A binder for this site has to hold on to a patch of strands and loops where oily and aromatic side chains sit among charged ones, so it must bury the greasy parts without leaving a charge stranded. The target is a ricin-type beta-trefoil lectin domain protein from Nonomuraea, and the binder is a nanobody. All structures and binding effects here are computed and would need confirming by experiment.

Target sequence: MSRRAKIAKVALTATVLAALTPTAPALADSGYVIKNVSTLMCLTIGGDSSTRRMGNIARTWECQPGLQGYLWNRTARSQLASADFHGKLCIDAPKGPLVLVRRCGSDLKHQRLTFSTIKTNYGDWFLIKWTGLSPATCLNSNDKGQVFGSRCDPGSTNQNWTLGPRVRVGK

Starting nanobody: EVQLVESGGGLVQAGGSLRLSCVASGINPNLIIAAWYRQPPGNERDWVATIGIDRIRYADSVKGRFTVSRDNAKNTLYLQMNSLEPEDTATYYCWDWFRNIWGQGTLVTVSS

Backbone model:
């Protein structure tokens, strides 16, 4: 008696996943201003602007929207990169109390940060924490404009930051 | 969305006083962190003062003469300017820190 082989018809429904990656307008041409809730100053690149050499420090200074050195973007590797240097210079905590601005690296765990939301009656604030440091280390600043890593304390407003909307360089 | 409107500018003699207002309106118009800036004629916009949640900061050039305050119920930022000098002549702007929104400005002219 003949075997009837039932051929299963495979219905190929090609669902084209149109990954509409938003065309990020050149990341180096826009970024966020990052503001300290306690000092009311903005995160910026310190040091000699003409060379941008290793040893440039991060600092906070009076917020001047449109000035160079104030705009930041988060990279796909969770780094915080300067828009004013085409995403090539990143916040870095290699050693010691001061936070540097250095070349962005793929393997540098001292450059990887998370932004943890703090819900407040005034809106969302952020704790900015290095994911690869022990003990838990968070971005901090003081009234002298120094930027440093310190033990994470979400209740310390010196470690609480807000973000502005994206702004084009020079605006 | 949110709009800021400054008012209270005008002509005043040196040594005089003015009070500026910045009223926020629109959807969710709270001024949680806000600032005053000024632009002297032909010059760059300069920082004057910032009011945050629990502290206020002033530029050195205005300390002791200017006082910033906020009325959250009215969504209004104030700048009380005393002992005015000709160097205080500028267009004064308020700035919403959170939304990066500027007002249109109000002109202050201090005559000698």
């Amino acid at each position: 008696m003949s075997r009837r082989a039932k051929i299963a018809k495979v219905a190929l429904t090609a669902t084209v996943l149109a990954a509409l990656t938003p065309t990020a307008p050149a990341l180096a041409d826009s970024g966020y201003v990052i503001k300290n809730v306690s000092t009311l100053m903005c995160l910026t690149i310190g040091g000699d602007s003409s060379t941008r050499r290793m040893g440039n420090i991060a600092r906070t200074w009076e917020c001047q929207p449109g000035l160079q050195g104030y705009l930041w973007n988060r990279t796909a590797r969770s780094q915080l990169a300067s828009a004013d240097f085409h995403g090539k210079l990143c916040i870095d905590a290699p050693k010691g109390p001061l936070v540097l601005v250095r070349r962005c690296g793929s393997d540098l765990k001292h450059q990887r940060l998370t932004f943890s939301t703090i819900k407040t009656n005034y809106g969302d604030w952020f704790l900015i924490k290095w994911t690869g440091l022990s003990p838990a280390t968070c971005l901090n600043s003081n009234d002298k404009g120094q930027v440093f890593g310190s033990r994470c304390d979400p209740g310390s407003t010196n470690q609480n930051w807000t973000l502005g909307p994206r702004v084009r360089v020079g605006k | 969305e949110v709009q800021l409107v400054e008012s209270g500018g005008g002509l005043v003699q040196a040594g005089g006083s003015l009070r500026l207002s910045c009223v926020a309106s629109g959807i969710n118009p709270n001024l949680i962190i806000a600032a005053w800036y000024r632009q002297p004629p032909g010059n760059e916009r300069d920082w004057v003062a910032t009011i945050g949640i629990d502290r206020i900061r002033y530029a050195d050039s205005v300390k002791g003469r200017f006082t910033v305050s906020r009325d959250n119920a009215k969504n209004t930022l104030y700048l009380q300017m005393n002992s005015l000098e000709p160097e205080d002549t500028a267009t004064y702007y308020c700035w919403d820190w959170f939304r990066n929104i500027w007002g249109q400005g109000t002109l202050v002219t201090v005559s000698s």

Numbering is sequential along each chain, with no antibody scheme applied. At the start, the binder's CDR1 touches target Leu40 and Tyr122, while CDR2 reaches both and forms salt bridges to target Glu62 and Asp143. CDR3 lies against target Lys35, Leu40, Cys63, Pro65 and Pro165.

Taken alone, the CDR3 mutation Trp97 to Phe may well bind less tightly than the starting design, by prediction. Like Trp, Phe packs on target Lys35 and Leu40 and hydrogen-bonds to Lys35 through its backbone. Binder Phe98 gains target Tyr122, while binder Arg57 loses target Leu40. The smaller ring may bury less surface, but the contacts give no clear explanation.

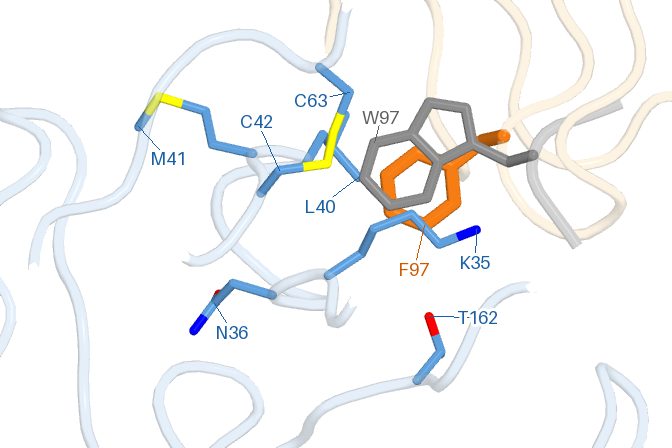
Binder Trp97 to Phe near target Lys35 and Leu40, with the old side chain gray, the new one orange and target residues blue. Dashes in these pictures mark polar contacts in a single prediction; the text counts only contacts that most of the models share.

Assuming the binder acquires Ile32 to Leu in CDR1 plus Trp97 to Phe and Asn100 to Asp in CDR3, the complex is predicted to be more stable. Asp100 keeps the contact Asn had with target Pro165 and adds a salt bridge to target Lys35. Phe97 now also reaches target Val37 and Thr162. Position 32 lets go of target Tyr122, which binder Leu31 and Ile33 pick up. The new charge pair is a plausible cause, though no mutant isolates it. All three mutations carry forward as the running best.

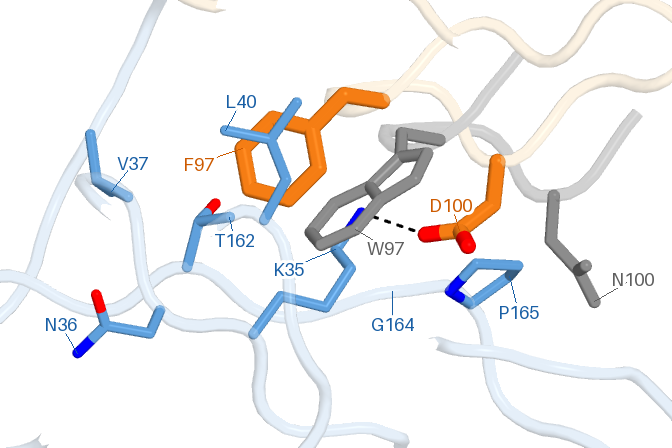
Binder Trp97 to Phe and Asn100 to Asp near target Lys35, Val37, Leu40 and Pro165.

Should the binder carry Arg55 to His in CDR2, with Phe97 to Asn and Phe98 to Leu in CDR3, its predicted affinity falls sharply. No reliable bound arrangement emerges. In the running best, Arg55 hydrogen-bonds to target Ser38 and pairs with Asp143, a job for which His is short and mostly uncharged. The two Phe rings cover target Lys35, Val37, Leu40, Tyr122, Trp125 and Thr162. Any of these losses could matter.

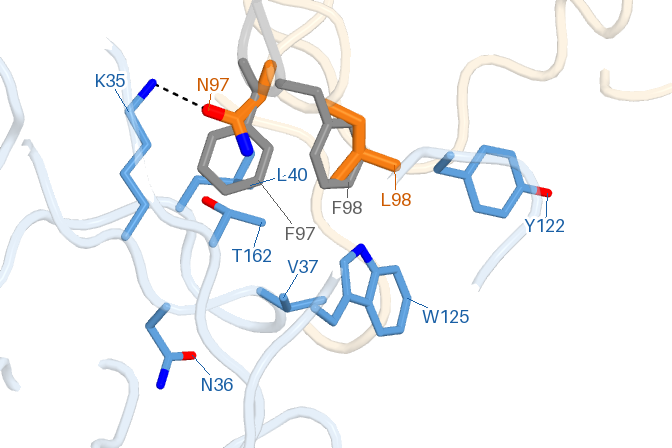
Binder Phe97 to Asn and Phe98 to Leu near target Lys35, Leu40, Tyr122 and Trp125.

If Ile33 to Leu in CDR1 is made along with Ile53 to Gly and Arg57 to Asn in CDR2, the binder is expected to bind far worse. The mutant has no convincing placement. Ile33 packs on target Leu40 and Tyr122, Ile53 on target Tyr122 and Trp125, and Arg57 bonds to the target's Thr39 backbone and pairs with Glu62. Gly offers no side chain and Asn no charge, so the mutant probably gives up both packing and a salt bridge.

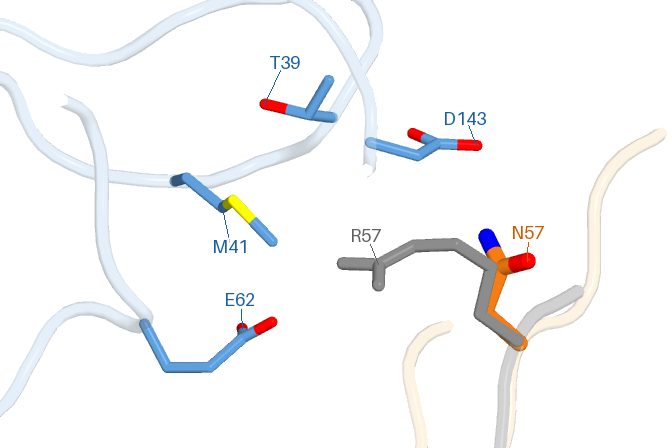
Binder Arg57 to Asn, laid onto the earlier design's pose, near target Thr39, Met41, Glu62 and Asp143.

As for Phe98 to Tyr, the binder ends up binding much worse in the prediction. Tyr keeps the packing on target Tyr122, Trp125 and Thr162, adds Gly123, and hydrogen-bonds to Trp125 and the Tyr122 backbone. Meanwhile, binder Leu31 loses target Asn121 and Tyr122, and framework Tyr37 stops packing on target Cys63. Perhaps burying the hydroxyl costs more than its bonds repay.

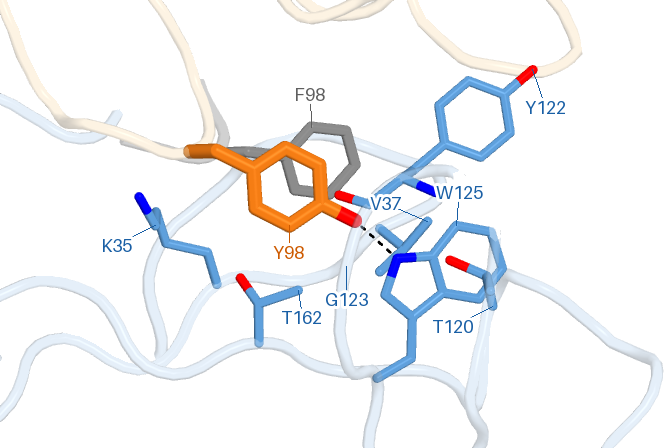
Binder Phe98 to Tyr near target Tyr122, Gly123, Trp125 and Thr162.

The CDR3 mutant with Trp95 to Phe and Arg99 to Tyr may well bind far less tightly than the running best, as modelled. Its position on the target is too uncertain to read new contacts. Trp95 lies against target Lys35 and Cys63, while Arg99 has no lasting contact. Shrinking the ring is the more obvious suspect, but position 99 could affect the loop's shape.

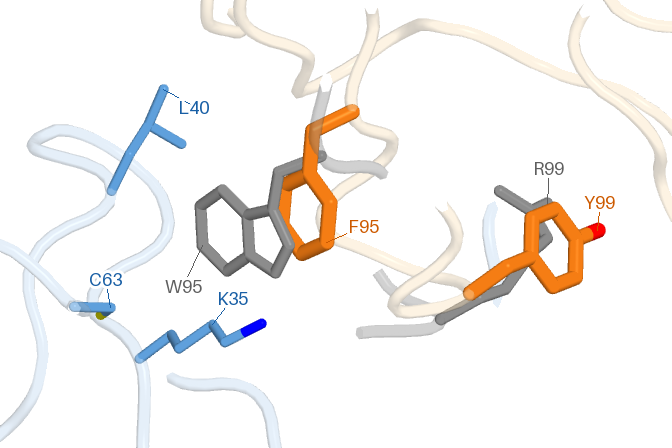
Binder Trp95 to Phe and Arg99 to Tyr, with target Lys35, Leu40 and Cys63.

Assuming the binder acquires Phe98 to Gly, the computed complex is much less stable. The packing on target Tyr122, Trp125 and Thr162 disappears, as does binder Asp100's salt bridge to target Lys35. Together with the Tyr result, this suggests the spot suits a ring with no polar tip.

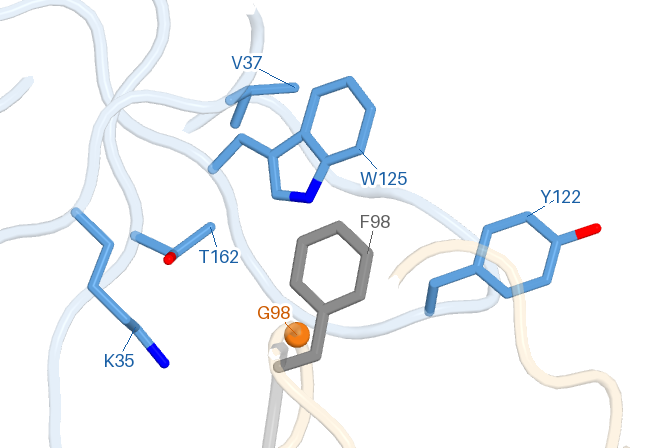
Binder Phe98 to Gly near target Val37, Tyr122, Trp125 and Thr162.

Should the binder carry Ala34 to Asn in CDR1 and Asp100 to Phe, its affinity is expected to drop steeply. The model settles on no trustworthy complex. Ala34 only grazes target Leu40, and a larger polar group may fit poorly there. Phe100 cannot replace Asp's salt bridge to target Lys35. The two effects cannot be separated.

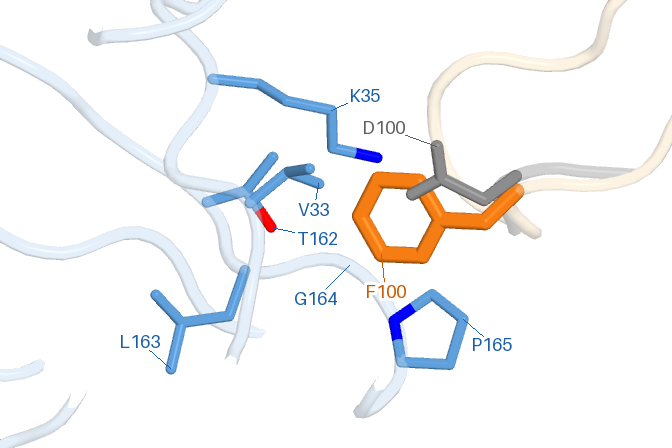
Binder Asp100 to Phe, laid onto the earlier design's pose, near target Lys35, Thr162 and Pro165.

If Ile53 to Val and Arg99 to Leu are made, predicted binding is far worse. No dependable binding mode is found. Val is a carbon shorter than Ile and may reach target Tyr122 and Trp125 less well. Arg99 has no stable partner, yet its charge may suit an exposed position. The old contacts hardly explain so large a drop.

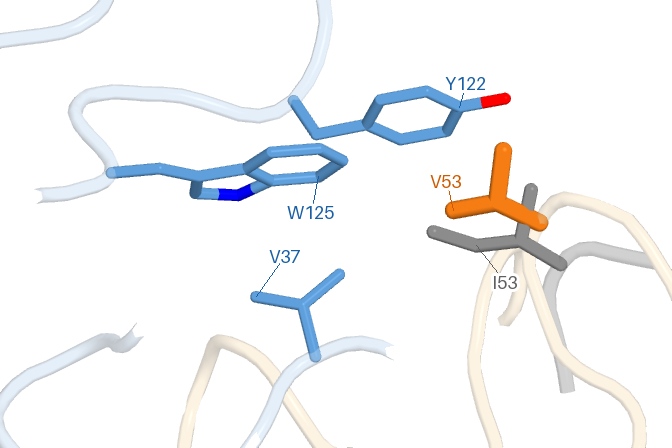
Binder Ile53 to Val near target Val37, Tyr122 and Trp125.

As for Pro29 to Gly in CDR1, the binder ends up with better predicted binding. Neither residue holds a contact with the target, but the neighbors change. Binder Asn30 now hydrogen-bonds to the backbone of target Asn121 and packs on Tyr122, and the backbone of binder Leu31 bonds to that same tyrosine. Removing the rigid proline probably lets the loop settle differently. Gly29 joins the running best.

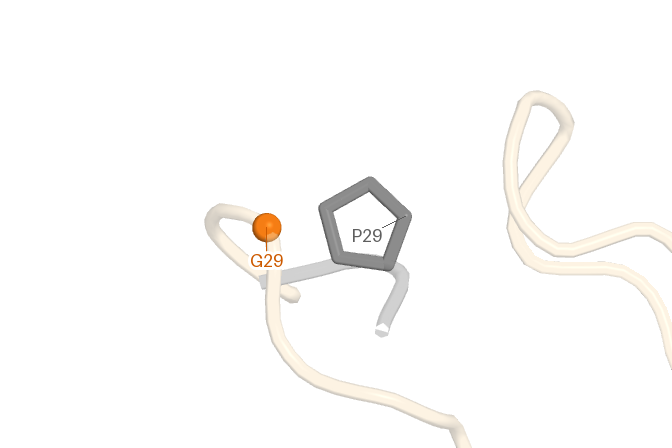
Binder Pro29 to Gly, with the old binder laid onto the new pose and no target residue close enough to draw.

The mutant with Ile33 to Gly and, in CDR2, Asp54 to Asn is predicted to bind more tightly than the running best. Position 33 goes from packing on target Leu40 to just brushing it, and position 54 loses a faint touch on target Thr157. The new contacts of binder Asn30 and Leu31 vanish, but Leu32 packs on target Tyr122, and Arg55 gains target Thr39 and a bond to the Ser38 backbone. Less bulk may let the binder reseat, though removing a negative charge could also help. Both mutations are kept.

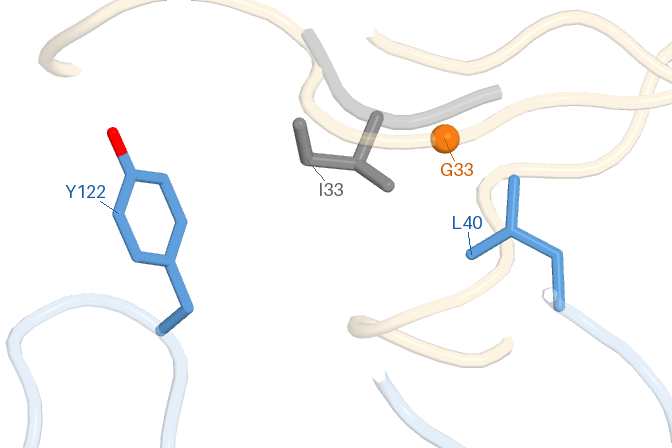
Binder Ile33 to Gly near target Leu40 and Tyr122.

Assuming the binder acquires Gly33 to Asp and Asp100 to Asn, the modelled complex is far less stable. Asn100 still touches target Pro165, but the salt bridge to target Lys35 passes to Asp33. The binder shifts, its Arg57 losing a bond to the target's Leu40 backbone and its Trp95 leaving Lys35. Supplying the charge from another loop apparently does not preserve the fit.

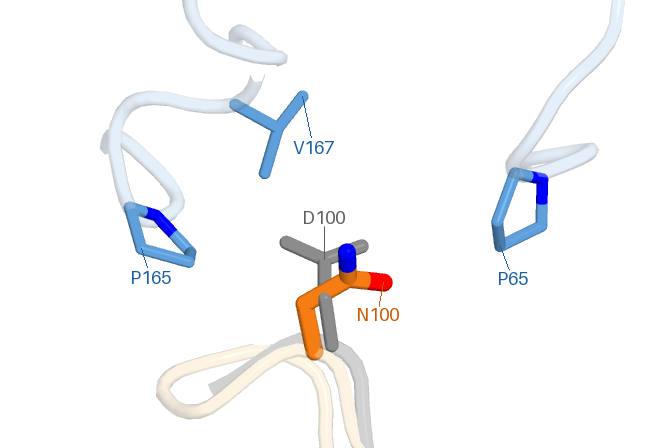
Binder Asp100 to Asn, with the old binder laid onto the new pose, near target Pro65, Pro165 and Val167.

Should the binder carry Phe97 to Leu, its computed affinity falls a long way. Leu still packs on target Lys35 and Leu40, but loses Asn36 and the backbone hydrogen bond to Lys35. Binder Arg55 also loses contacts with target Ser38, Thr39 and Leu40. A flat ring seems to seat this loop in a way a branched chain cannot.

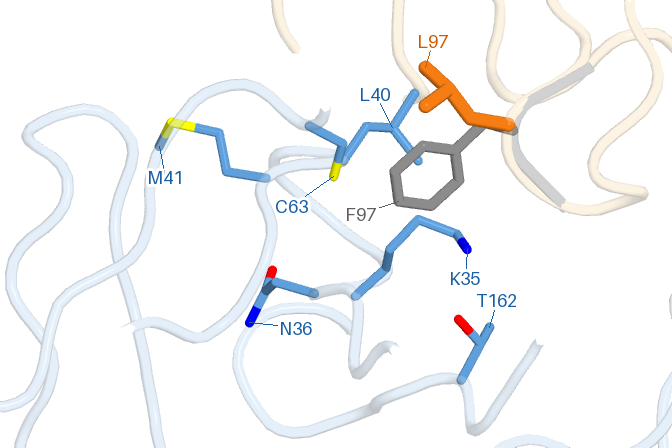
Binder Phe97 to Leu near target Lys35, Asn36 and Leu40.

If Leu32 to Ile, Gly33 to Ile and Asn54 to Asp are made, the binder should bind far worse, according to the prediction. All three restore starting residues. Position 32 keeps target Tyr122, Ile33 regains target Leu40, and position 54 stays out of contact. However, the binder moves, and its Arg55 and Arg57 both lose contacts with Leu40. Bulk at 33 may displace them, though the other mutations could contribute.

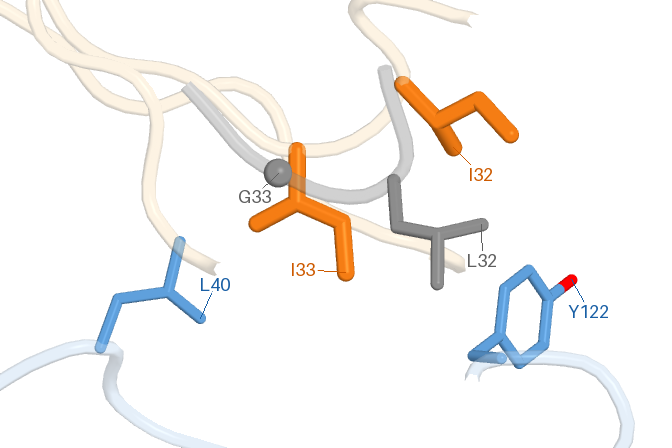
Binder Leu32 to Ile and Gly33 to Ile, with the old binder laid onto the new pose, near target Leu40 and Tyr122.

As for Phe97 to Glu, Phe98 to His and Arg99 to Val, the binder ends up with much weaker predicted binding. No credible docked structure results. The two rings pack on target Lys35, Asn36, Val37, Leu40 and Trp125, while Arg99 only skims target Tyr122. Glu could in principle pair with Lys35, but polar replacements probably suit this largely oily surface poorly.

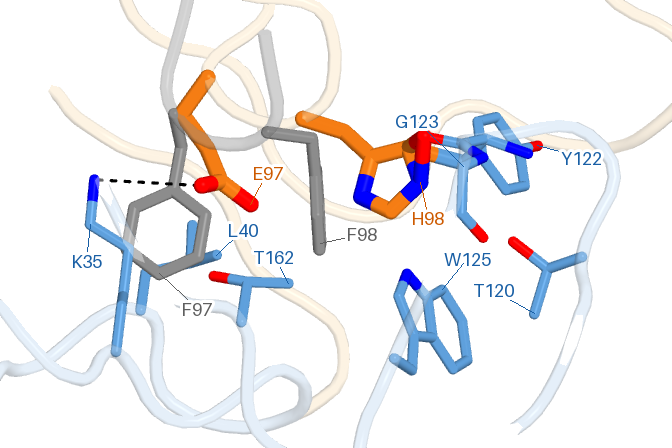
Binder Phe97 to Glu and Phe98 to His near target Lys35, Leu40, Tyr122 and Trp125.

The best design overall carries Pro29 to Gly, Ile32 to Leu, Ile33 to Gly, Asp54 to Asn, Trp97 to Phe and Asn100 to Asp. It is predicted to bind far better than the start, with a confidently modelled interface.

Final sequence: EVQLVESGGGLVQAGGSLRLSCVASGINGNLLGAAWYRQPPGNERDWVATIGINRIRYADSVKGRFTVSRDNAKNTLYLQMNSLEPEDTATYYCWDFFRDIWGQGTLVTVSS

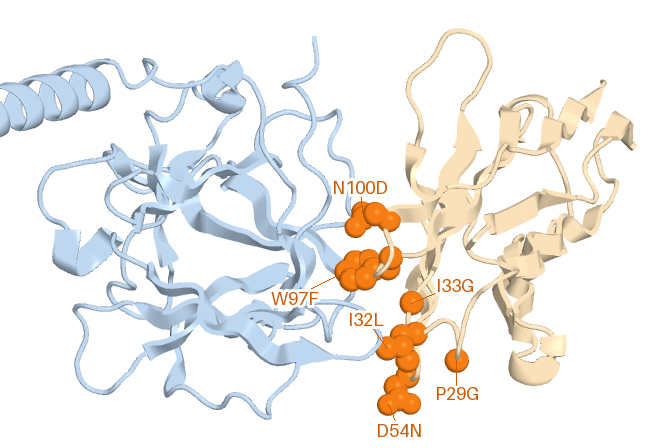
The final complex, with the target pale blue, the binder pale orange and side chains that differ from the start as orange spheres.

The predictions favor an aromatic CDR3 core, with Trp95 on target Lys35 and Cys63, a ring at 97 on target Lys35 and Leu40, and Phe98 on target Val37, Leu40 and Trp125. Around it, they favor long positive side chains at binder 55 and 57 for target Asp143 and Glu62, and an acid at binder 100 for target Lys35. Framework Tyr37 and Trp47 and CDR2 Thr50 add support around target Glu62 and Cys63, though they go untested. In CDR1, the preferred arrangement is Gly at 29 and 33, with Leu32 on target Tyr122.

The clearest things to avoid are Leu at binder 97 and Tyr or Gly at 98. Removing the charges at 55, 57, 99 or 100, or shrinking Ile53 or Trp95, also looks risky, although that evidence comes only from combined mutations.